Target, the ATP synthase F1 subunit epsilon of a Bacteroidales bacterium: MNLIIISPEKMIYNGKVSAVSVPGKNGRFTVLHNHAAIISTLVKGSIDYKTEEGTSSLEISSGLVEVNKNNITICIEQ

Starting binder, an antibody Fv: VH: EVQLEQSGAELMKPGASVKISCKATGYTDSFDFMEWIKQRPGHSLEWIGEILIERGKAYYNEKVKGKVTFTADASSNTAYMQLSSLTSEDSAVYYCARWDEDNAYWGQGTTLTVSS VL: DIELTQSPATLSVTPGDSVSLSCRASQSVLDILHWYQQKSHESPRLLIKYASELASGIPSRFSGSGSGTDFTLSINSVETEDFGVYFCQQAFIQPYTFGGGTKLDIK

Co-folded model of the target and the binder:
């Protein structure tokens, strides 16, 4: 999967991931390969994502995630 | 091949606390969440929550708020679940599990009996 | 929380019969619904993942269908080793939830 995380000020992450966990408005969910398409607002919490180098975590105050065909785009506010 | 080994059965008194362990062995490239599931006799499965072993981050079912605490030891790939202020309603089999896109791996279960 | 309602609660059949088990979600879980088999004194065993994908090592007599809120597990020509309890599970949104189970008994 490909993950892009963007804030208003900069690109925070752009690369390959095997998993992403996000704090969705209706509940936390995890995106794996071939996850069904979804758009969700994000609430305060942690974005956890698995890269080849290990697992990273990012605290956010709000955001939006779009999942489509193994492409994950997250716009956040910290 | 992932294998999950849980600590042995526990017999406890009401009001006590207990800590159940789950050690993962075998290789995986997947996300390092360990899931915890409760099953009372004759009942369905109840998701308690999960812990990200690499980071020590835990996410709980709100129903267990104040009852359950997850911890992890990343160096030994071991997750722990502590239950506090035990009551008879805590009597159950507790499973650890790891889910990825291809497989579900389950521990053998740990039986907790809380009797007065 | 997303409620999963399984029906029937118990199903009595003779080996060789074909059966269908129902799972209904209180709101859409997309296709992120899994089916498990649990035999007495054993850990759950994954049968079907993502509504319709056969898990590794599972016999092809098991199949799944559905999406959104209405899901079905089918067993074509039940064998004696198939008796046990069947659970559906949504892994879409936390808290993850399980159905109440369908017990498959020998008639």
């Amino acid at each position: 999967m490909n993950l892009i995380i963007i804030s208003p000020e900069k690109m925070i992450y752009n690369g390959k991931v095997s998993a992403v966990s996000v704090p969705g408005k209706n509940g936390r969910f995890t995106v794996l390969h071939n996850h069904a398409a979804i758009i969700s607002t994000l609430v305060k919490g942690s974005i956890d994502y698995k890269t080849e180098e290990g697992t990273s975590s990012l605290e956010i105050s709000s955001g939006l995630v779009e999942v489509n065909k193994n492409n994950i785009t997250i716009c956040i506010e910290q | 091949e992932v294998q999950l080994e849980q600590s042995g059965a526990e017999l406890m008194k009401p009001g006590a606390s207990v800590k159940i362990s789950c050690k993962a062995t075998g290789y995986t490239d997947s996300f390092d969440f360990m899931e915890w599931i409760k099953q009372r006799p004759g009942h369905s499965l109840e998701w308690i929550g999960e812990i990200l072993i690499e980071r020590g981050k835990a996410y709980y079912n709100e129903k267990v708020k104040g009852k359950v605490t997850f911890t992890a030891d990343a160096s030994s790939n071991t997750a722990y679940m502590q239950l506090s202020s035990l009551t008879s309603e805590d009597s159950a089999v507790y499973y650890c599990a790891r889910w990825d896109e291809d497989n579900a791996y389950w521990g053998q279960g740990t039986t907790l009996t809380v009797s007065s | 929380d997303i409620e999963l309602t399984q029906s029937p609660a118990t199903l009595s059949v003779t080996p060789g019969d074909s059966v269908s088990l129902s799972c209904r979600a209180s709101q859409s879980v997309l296709d992120i619904l899994h089916w498990y088999q649990q035999k007495s004194h054993e850990s759950p065993r994954l049968l079907i993942k993502y509504a319709s994908e056969l898990a590794s090592g599972i016999p092809s007599r098991f199949s799944g269908s559905g999406s959104g809120t209405d899901f079905t597990l089918s067993i074509n020509s039940v064998e004696t080793e198939d008796f046990g309890v069947y659970f559906c599970q949504q892994a879409f949104i936390q808290p993850y939830t399980f159905g109440g189970g369908t017990k498959l008994d020998i008639k």

The site spans target strands, including S18–S21, G27–T30, I38, D48–K50 and T55–E59, and loop residues such as L32, H33, H35 and A36. Binder residues carry H: for the heavy chain or L: for the light, numbered sequentially along each chain; unprefixed residues are the target's. All structures and binding outcomes here are computed, not measured. Each step mutates the best design so far and is compared with it.

Step 1. H:E54 in CDR-H2 forms a salt bridge with K50 and a hydrogen bond to T55, L:L30 rests on A36, and L:Y50 grazes L32. Are H:E54M, L:L30Y and L:Y50L likely to reinforce the interaction?

Result: No, likely undermined. L:Y30 keeps A36 and L:L50 stays peripheral, but H:M54 has no lasting contact. Losing the carboxylate's polar links is a plausible cause.

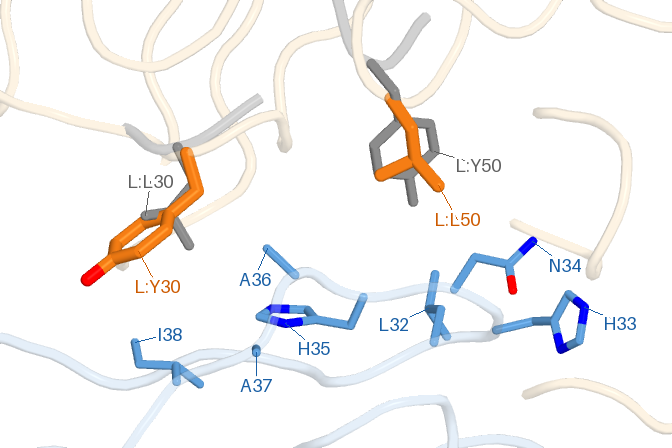
L:L30Y and L:Y50L near target L32–I38, with old side chains gray, new ones orange and target residues blue. Only one of the repeated predictions is pictured each time, with dashes for its possible hydrogen bonds; only those that persist from model to model count as bonds in the text.

Step 2. H:F31 in CDR-H1 covers A19–S21, T30, D48–K50 and T55. H:E101 in CDR-H3 touches L32 and bonds to the H33 backbone, and L:I32 meets H35. Does the H:F31L, H:E101D, L:I32A variant weaken or strengthen the association?

Result: Does neither, as predicted. H:L31 retains A19, V20 and D48–K50, H:D101 keeps the backbone bond, and L:A32 loses H35. Leucine seems sufficient for the core of the phenylalanine's patch.

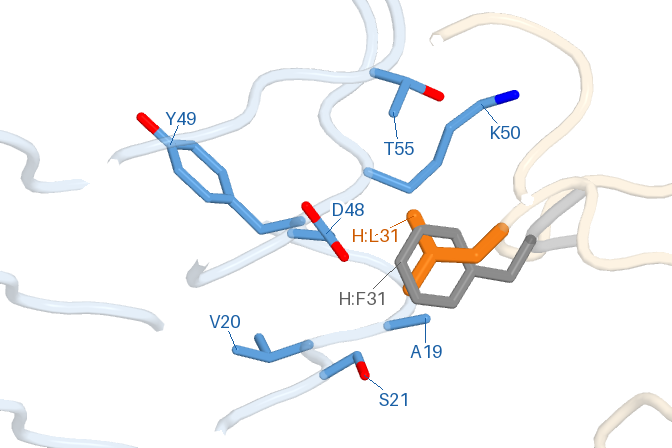
H:F31L beside target A19–S21, D48–K50 and T55.

Step 3. H:F31 lies across the same strands, H:I53 makes no stable contact, and L:I93 in CDR-L3 touches N26 and G27. What is your estimate for H:F31L, H:I53V and L:I93V?

Result: Binding strengthens, by this estimate, and all three mutations carry forward. H:L31 holds the core patch, H:V53 stays off the target, and L:V93 meets G27 and F29. Since H:F31L also appears in the neutral step 2, the valines may matter, though neither is tested alone.

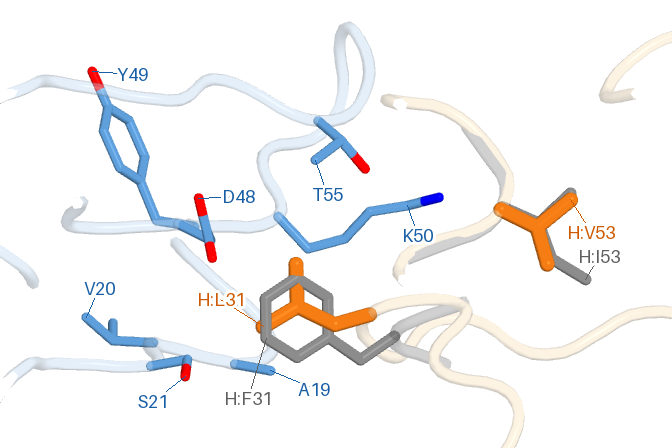
H:F31L and H:I53V with target A19–S21 and D48–K50.

Step 4. H:E54 engages K50 and T55, H:Y59 hydrogen-bonds to R28 and D48, and H:E101 holds L32 and H33. Are H:E54N, H:Y59W and H:E101I likely to reinforce the interaction?

Result: No, likely undermined. H:N54 only brushes T55, H:W59 leans on R28 without the tyrosine's hydrogen bonds, and H:I101 keeps just L32. Polar links vanish at every mutated position, so the cost may be shared.

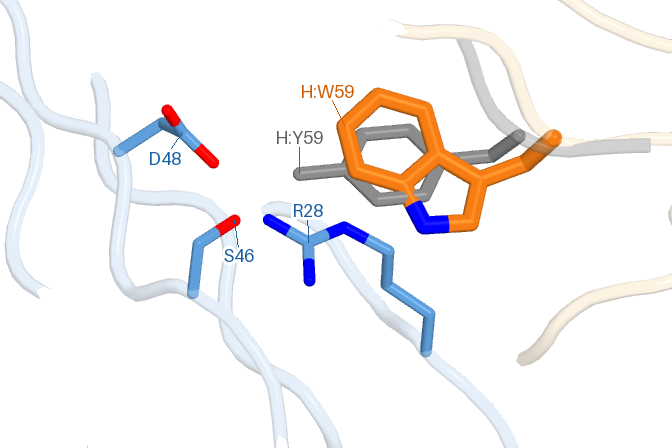
H:Y59W near target R28, S46 and D48.

Step 5. H:F33 sits against S21, H:E54 pairs with K50, and L:L30 touches A36. Does the H:F33L, H:E54R, L:L30P variant weaken or strengthen the association?

Result: Weakens it greatly in the model. H:L33 and L:P30 scarcely reach the target, H:R54 disengages, and H:E101 loses its hold on L32 and H33. Arginine brings positive charge near K50, which may repel it.

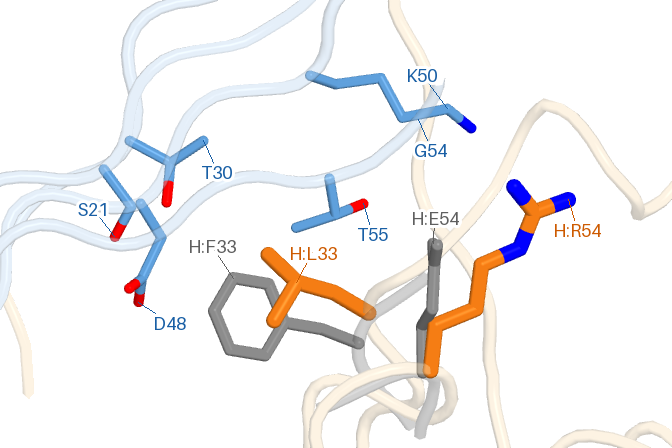
H:E54R and H:F33L with target S21, T30, K50 and T55.

Step 6. H:E54 links to K50 and T55, while L:D31 skims A36 and L:Y96 skims T30. Would you estimate that H:E54Q, L:D31S and L:Y96L strengthen, weaken or preserve binding?

Result: They weaken it, by this estimate. None of the new residues keeps a stable contact. Glutamine has glutamate's shape without its charge, suggesting that the acid matters, although the light-chain mutations may contribute.

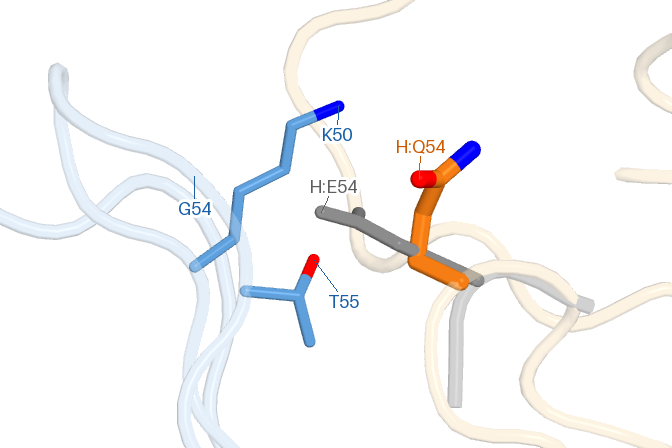
H:E54Q beside target K50, G54 and T55.

Step 7. H:D29 has a backbone hydrogen bond to S18, H:L31 fills the patch around V20 and Y49, and H:Y59 bridges R28 and D48. Are H:D29S, H:L31V and H:Y59S likely to reinforce the interaction?

Result: No, likely severely undermined. The S18 bond goes, H:V31 leaves its patch, and H:S59 hardly reaches R28. Valine and serine are probably too short to replace leucine and tyrosine here.

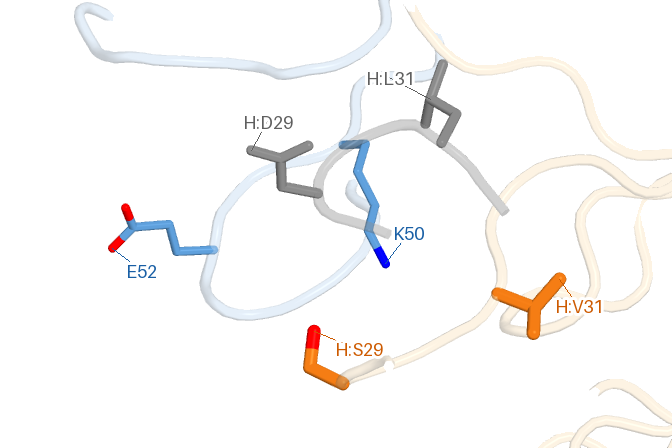
H:L31V and H:D29S near target K50 and E52, with the old binder overlaid on the new pose.

Step 8. H:F33 contacts S21, H:D100 grazes L32, and H:E101 holds L32 and H33. Does the H:F33Y, H:D100Y, H:E101Y variant weaken or strengthen the association?

Result: Weakens it, as modelled. H:Y33 gains a hydrogen bond to D48, but neither CDR-H3 tyrosine engages, and H:L31 loses V20 and D48. Those losses seem to outweigh the new bond.

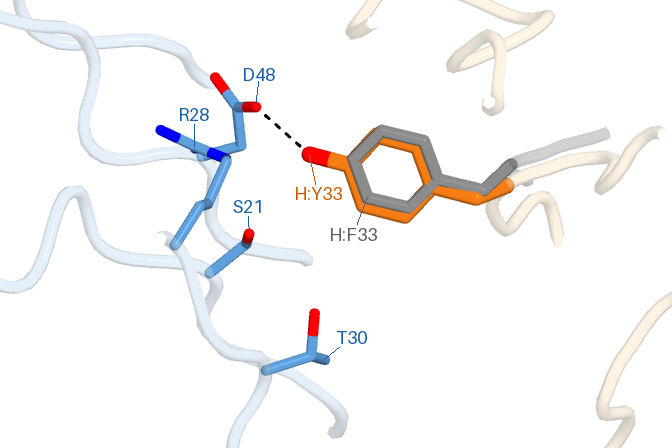
H:F33Y with target S21, R28, T30 and D48.

Step 9. H:D29 bonds to S18, H:Y59 bonds to R28 and D48, and L:Y96 lightly meets T30. How would you estimate binding after H:D29I, H:Y59W and L:Y96E?

Result: It weakens sharply, by this estimate. H:I29 and L:E96 make no lasting contact, and H:L31 loses much of its patch. H:W59 touches R28 and D48 but bonds to neither, suggesting that ring bulk cannot replace the hydroxyl.

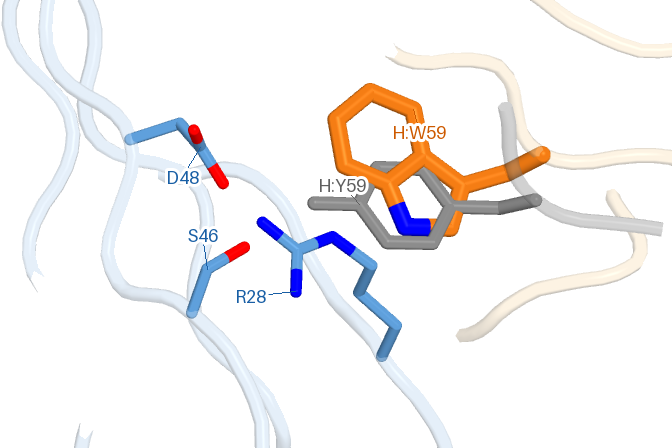
H:Y59W beside target R28, S46 and D48.

Step 10. H:S30 skims S18, A19, L32 and K50, H:L31 occupies its strand patch, and L:Y96 grazes T30. Are H:S30D, H:L31D and L:Y96N likely to reinforce the interaction?

Result: No, likely badly undermined. The binder shifts, H:D31 moves to G54 and T55, and H:D30 and L:N96 sit clear of the target. A carboxylate probably suits neither the nonpolar A19 and V20 nor the acidic D48.

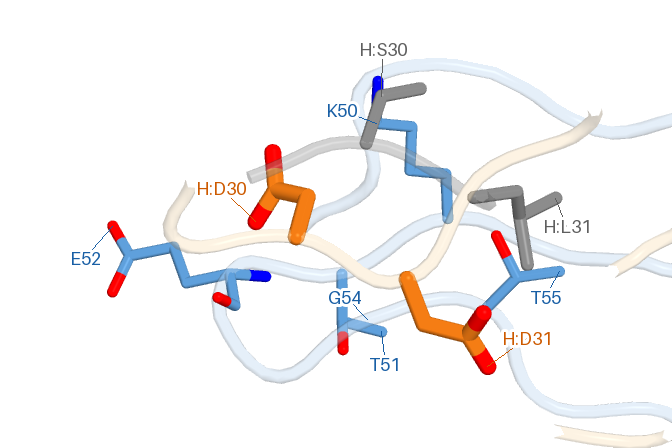
H:L31D and H:S30D near target K50–E52, G54 and T55, with the old binder overlaid on the new pose.

Step 11. H:F33 touches S21, L:F92 rests on I38, and L:Q94 pairs backbone to backbone with R28. Does the H:F33M, L:F92Y, L:Q94D variant weaken or strengthen the association?

Result: The prediction is a large weakening. L:Y92 keeps I38 and L:D94 adds a bond to the R28 backbone, but H:M33 makes only glancing contact and H:L31 loses V20. Losing the H:F33 ring may contribute, yet the contacts do not explain so large a drop.

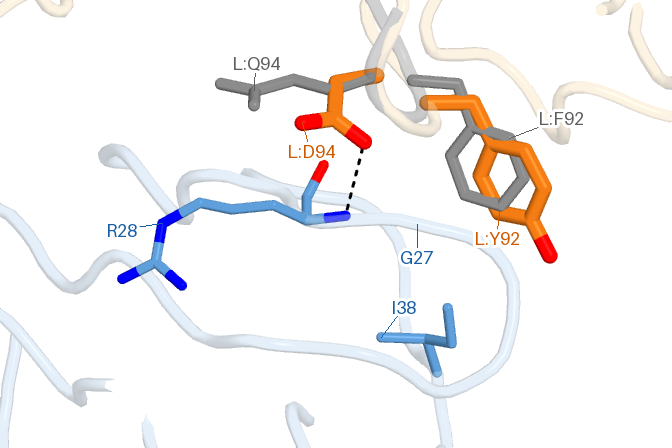
L:Q94D and L:F92Y with target G27, R28 and I38.

Step 12. H:D29 bonds to S18, H:S30 lies at the contact's edge, and H:E54 engages K50 and T55. Do you estimate that H:D29N, H:S30G and H:E54D strengthen, weaken or preserve binding?

Result: They preserve it, by this estimate. H:N29 loses the S18 bond, while H:G30 gains a backbone bond to K50. H:D54 keeps the T55 hydrogen bond without the salt bridge, so a shorter acid appears adequate.

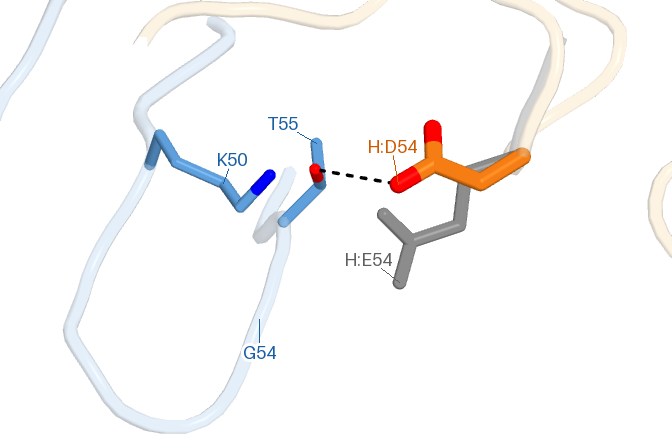
H:E54D beside target K50, G54 and T55.

Step 13. H:L52 lies against D48 and T55, L:L30 against A36, and L:F92 against I38. Are H:L52I, L:L30E and L:F92V likely to reinforce the interaction?

Result: No, likely heavily undermined. H:I52 keeps its partners, but L:E30 disengages, L:V92 only brushes F29 and I38, and the binder shifts. The A36–I38 surface seems to need sizeable nonpolar side chains.

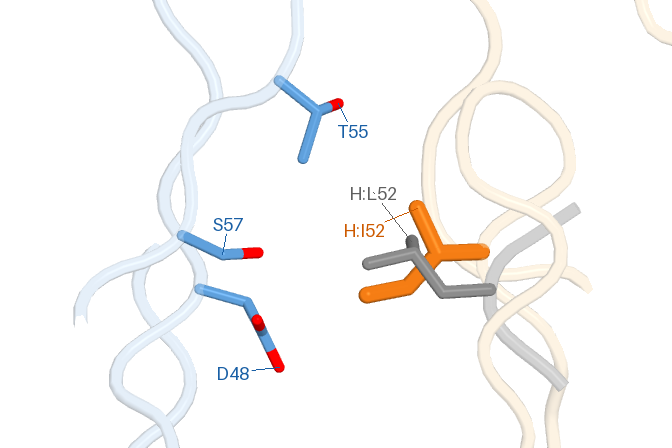
H:L52I with target D48, T55 and S57.

Step 14. H:L31 holds its patch, H:K57 touches S46 and forms a salt bridge with E59, and L:V93 meets G27 and F29. Does the H:L31F, H:K57T, L:V93I variant weaken or strengthen the association?

Result: Weakens it in the model. H:F31 and L:I93 regain their starting contacts, while H:T57 reaches nothing. The lost E59 bridge and the partial reversal of step 3 could both matter.

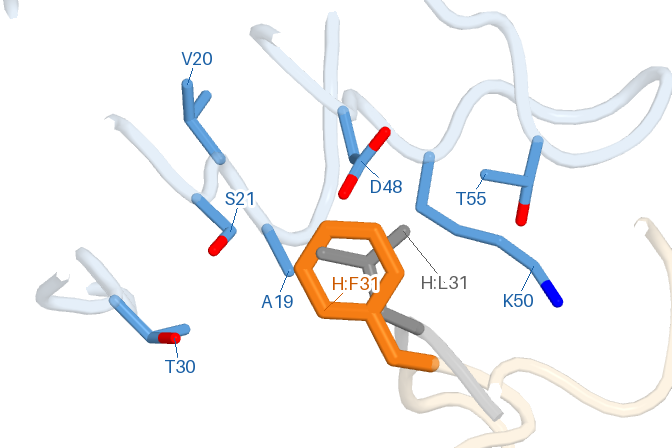
H:L31F against target A19–S21, T30, D48, K50 and T55.

Step 15. H:L31 touches A19, V20 and D48–K50, H:E101 holds L32 and H33, and L:Y50 grazes L32. What is your estimate for H:L31M, H:E101D and L:Y50W?

Result: Binding is preserved, by this estimate. H:M31 keeps the patch apart from K50, H:D101 still touches L32 and H33, and L:W50 makes no stable contact. Methionine's flexible, nonpolar chain appears to stand in for leucine.

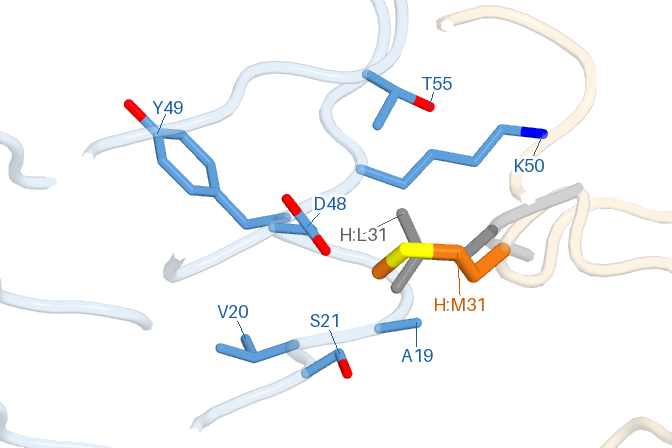
H:L31M beside target A19–S21 and D48–K50.

Step 16. H:S30 skims the surface near K50, H:E54 links to K50 and T55, and L:F92 covers I38. Are H:S30T, H:E54H and L:F92V likely to reinforce the interaction?

Result: No, likely strongly undermined. H:T30 gains a backbone bond to K50, but H:H54 disengages and L:V92 loses I38. Removing the acid and the ring together probably outweighs that gain.

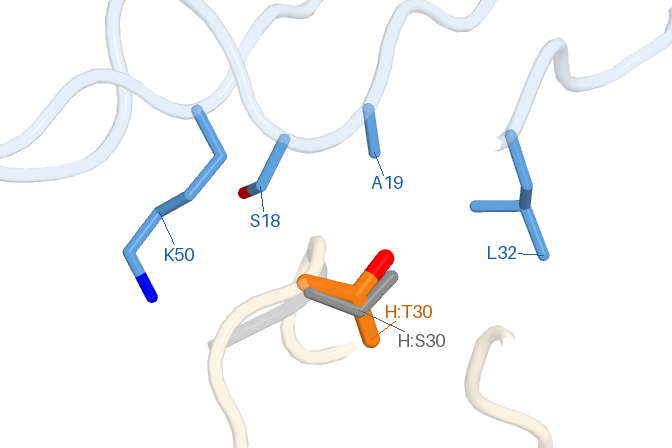
H:S30T with target S18, A19, L32 and K50.

Step 17. L:I32 meets H35, L:F92 meets I38, and L:Y96 grazes T30. Does the L:I32L, L:F92W, L:Y96S variant weaken or strengthen the association?

Result: Weakens it, according to the prediction. L:L32 keeps H35 and L:W92 spreads over F29, H35 and I38, but L:S96 makes no contact and L:L30 loses A36. Tryptophan may crowd its neighbours, or L:Y96 may support the loop in ways its contacts do not show.

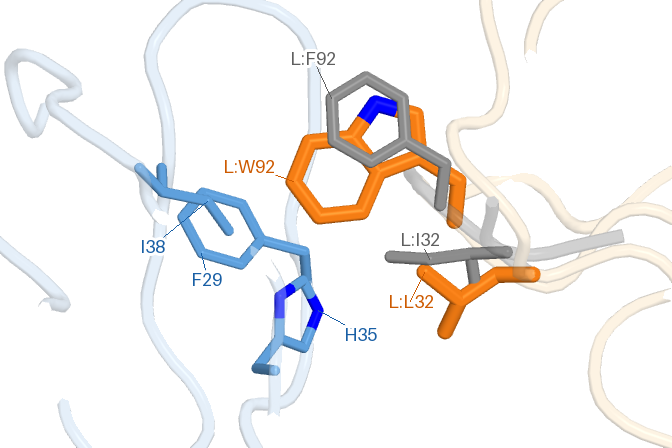
L:F92W and L:I32L with target F29, H35 and I38.

Step 18. H:M34 has no stable target contact, H:R55 touches T55 and bonds to S57, and L:I32 meets H35. Would you estimate that H:M34I, H:R55K and L:I32L strengthen, weaken or preserve binding?

Result: They strengthen it, by this estimate, and all three carry forward. H:I34 stays off the target, H:K55 keeps only T55, L:L32 keeps H35, and L:L30 adds I38. H:E54 loses its K50 salt bridge, which therefore seems dispensable. Better nonpolar fit may help, but the contacts do not clearly explain the gain.

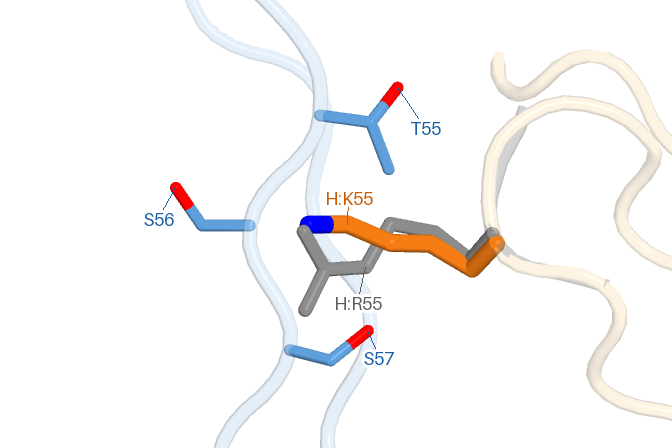
H:R55K beside target T55, S56 and S57.

The best design overall carries H:F31L, H:M34I, H:I53V, H:R55K, L:I32L and L:I93V. It has a confidently modelled interface and is predicted to bind better than the start.

Its sequence: VH: EVQLEQSGAELMKPGASVKISCKATGYTDSLDFIEWIKQRPGHSLEWIGEILVEKGKAYYNEKVKGKVTFTADASSNTAYMQLSSLTSEDSAVYYCARWDEDNAYWGQGTTLTVSS VL: DIELTQSPATLSVTPGDSVSLSCRASQSVLDLLHWYQQKSHESPRLLIKYASELASGIPSRFSGSGSGTDFTLSINSVETEDFGVYFCQQAFVQPYTFGGGTKLDIK

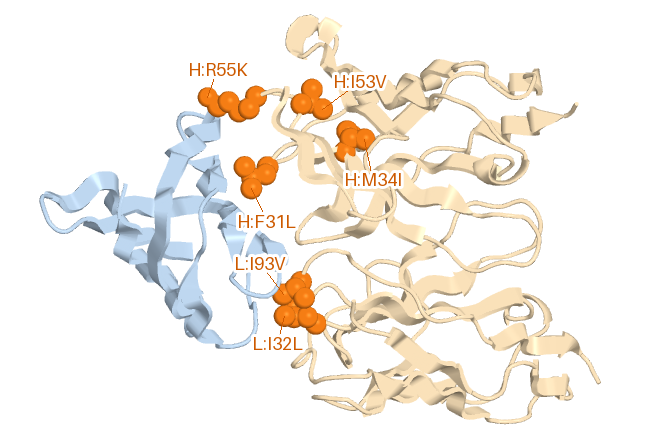
The final complex, with the target pale blue, the binder pale orange and side chains differing from the start as orange spheres.

Because mutations come in groups, each preference is an inference. On the heavy chain, the predictions favor a sizeable nonpolar residue at H:31 over A19, V20 and D48–K50, with leucine in the best design and methionine tolerated. They favor phenylalanine at H:33 against S21, an acid at H:54 bonding to T55, lysine at H:57 facing E59, tyrosine at H:59 bridging R28 and D48, and an acid at H:101 beside H33.

On the light chain, they favor nonpolar contacts: leucines at L:30 and L:32 against A36, I38 and H35, phenylalanine at L:92 on I38, and valine at L:93 by G27 and F29. The best design also keeps the backbone pairing of L:Q94 with R28, and every variant replacing L:Y96 fares worse despite that residue's light contact.

The predictions argue against valine or aspartate at H:31, removing the acid at H:54 or H:101, replacing H:Y59, and shrinking L:F92. They also give little reason to add a larger ring or an extra hydrogen bond where neighbouring contacts are lost in exchange.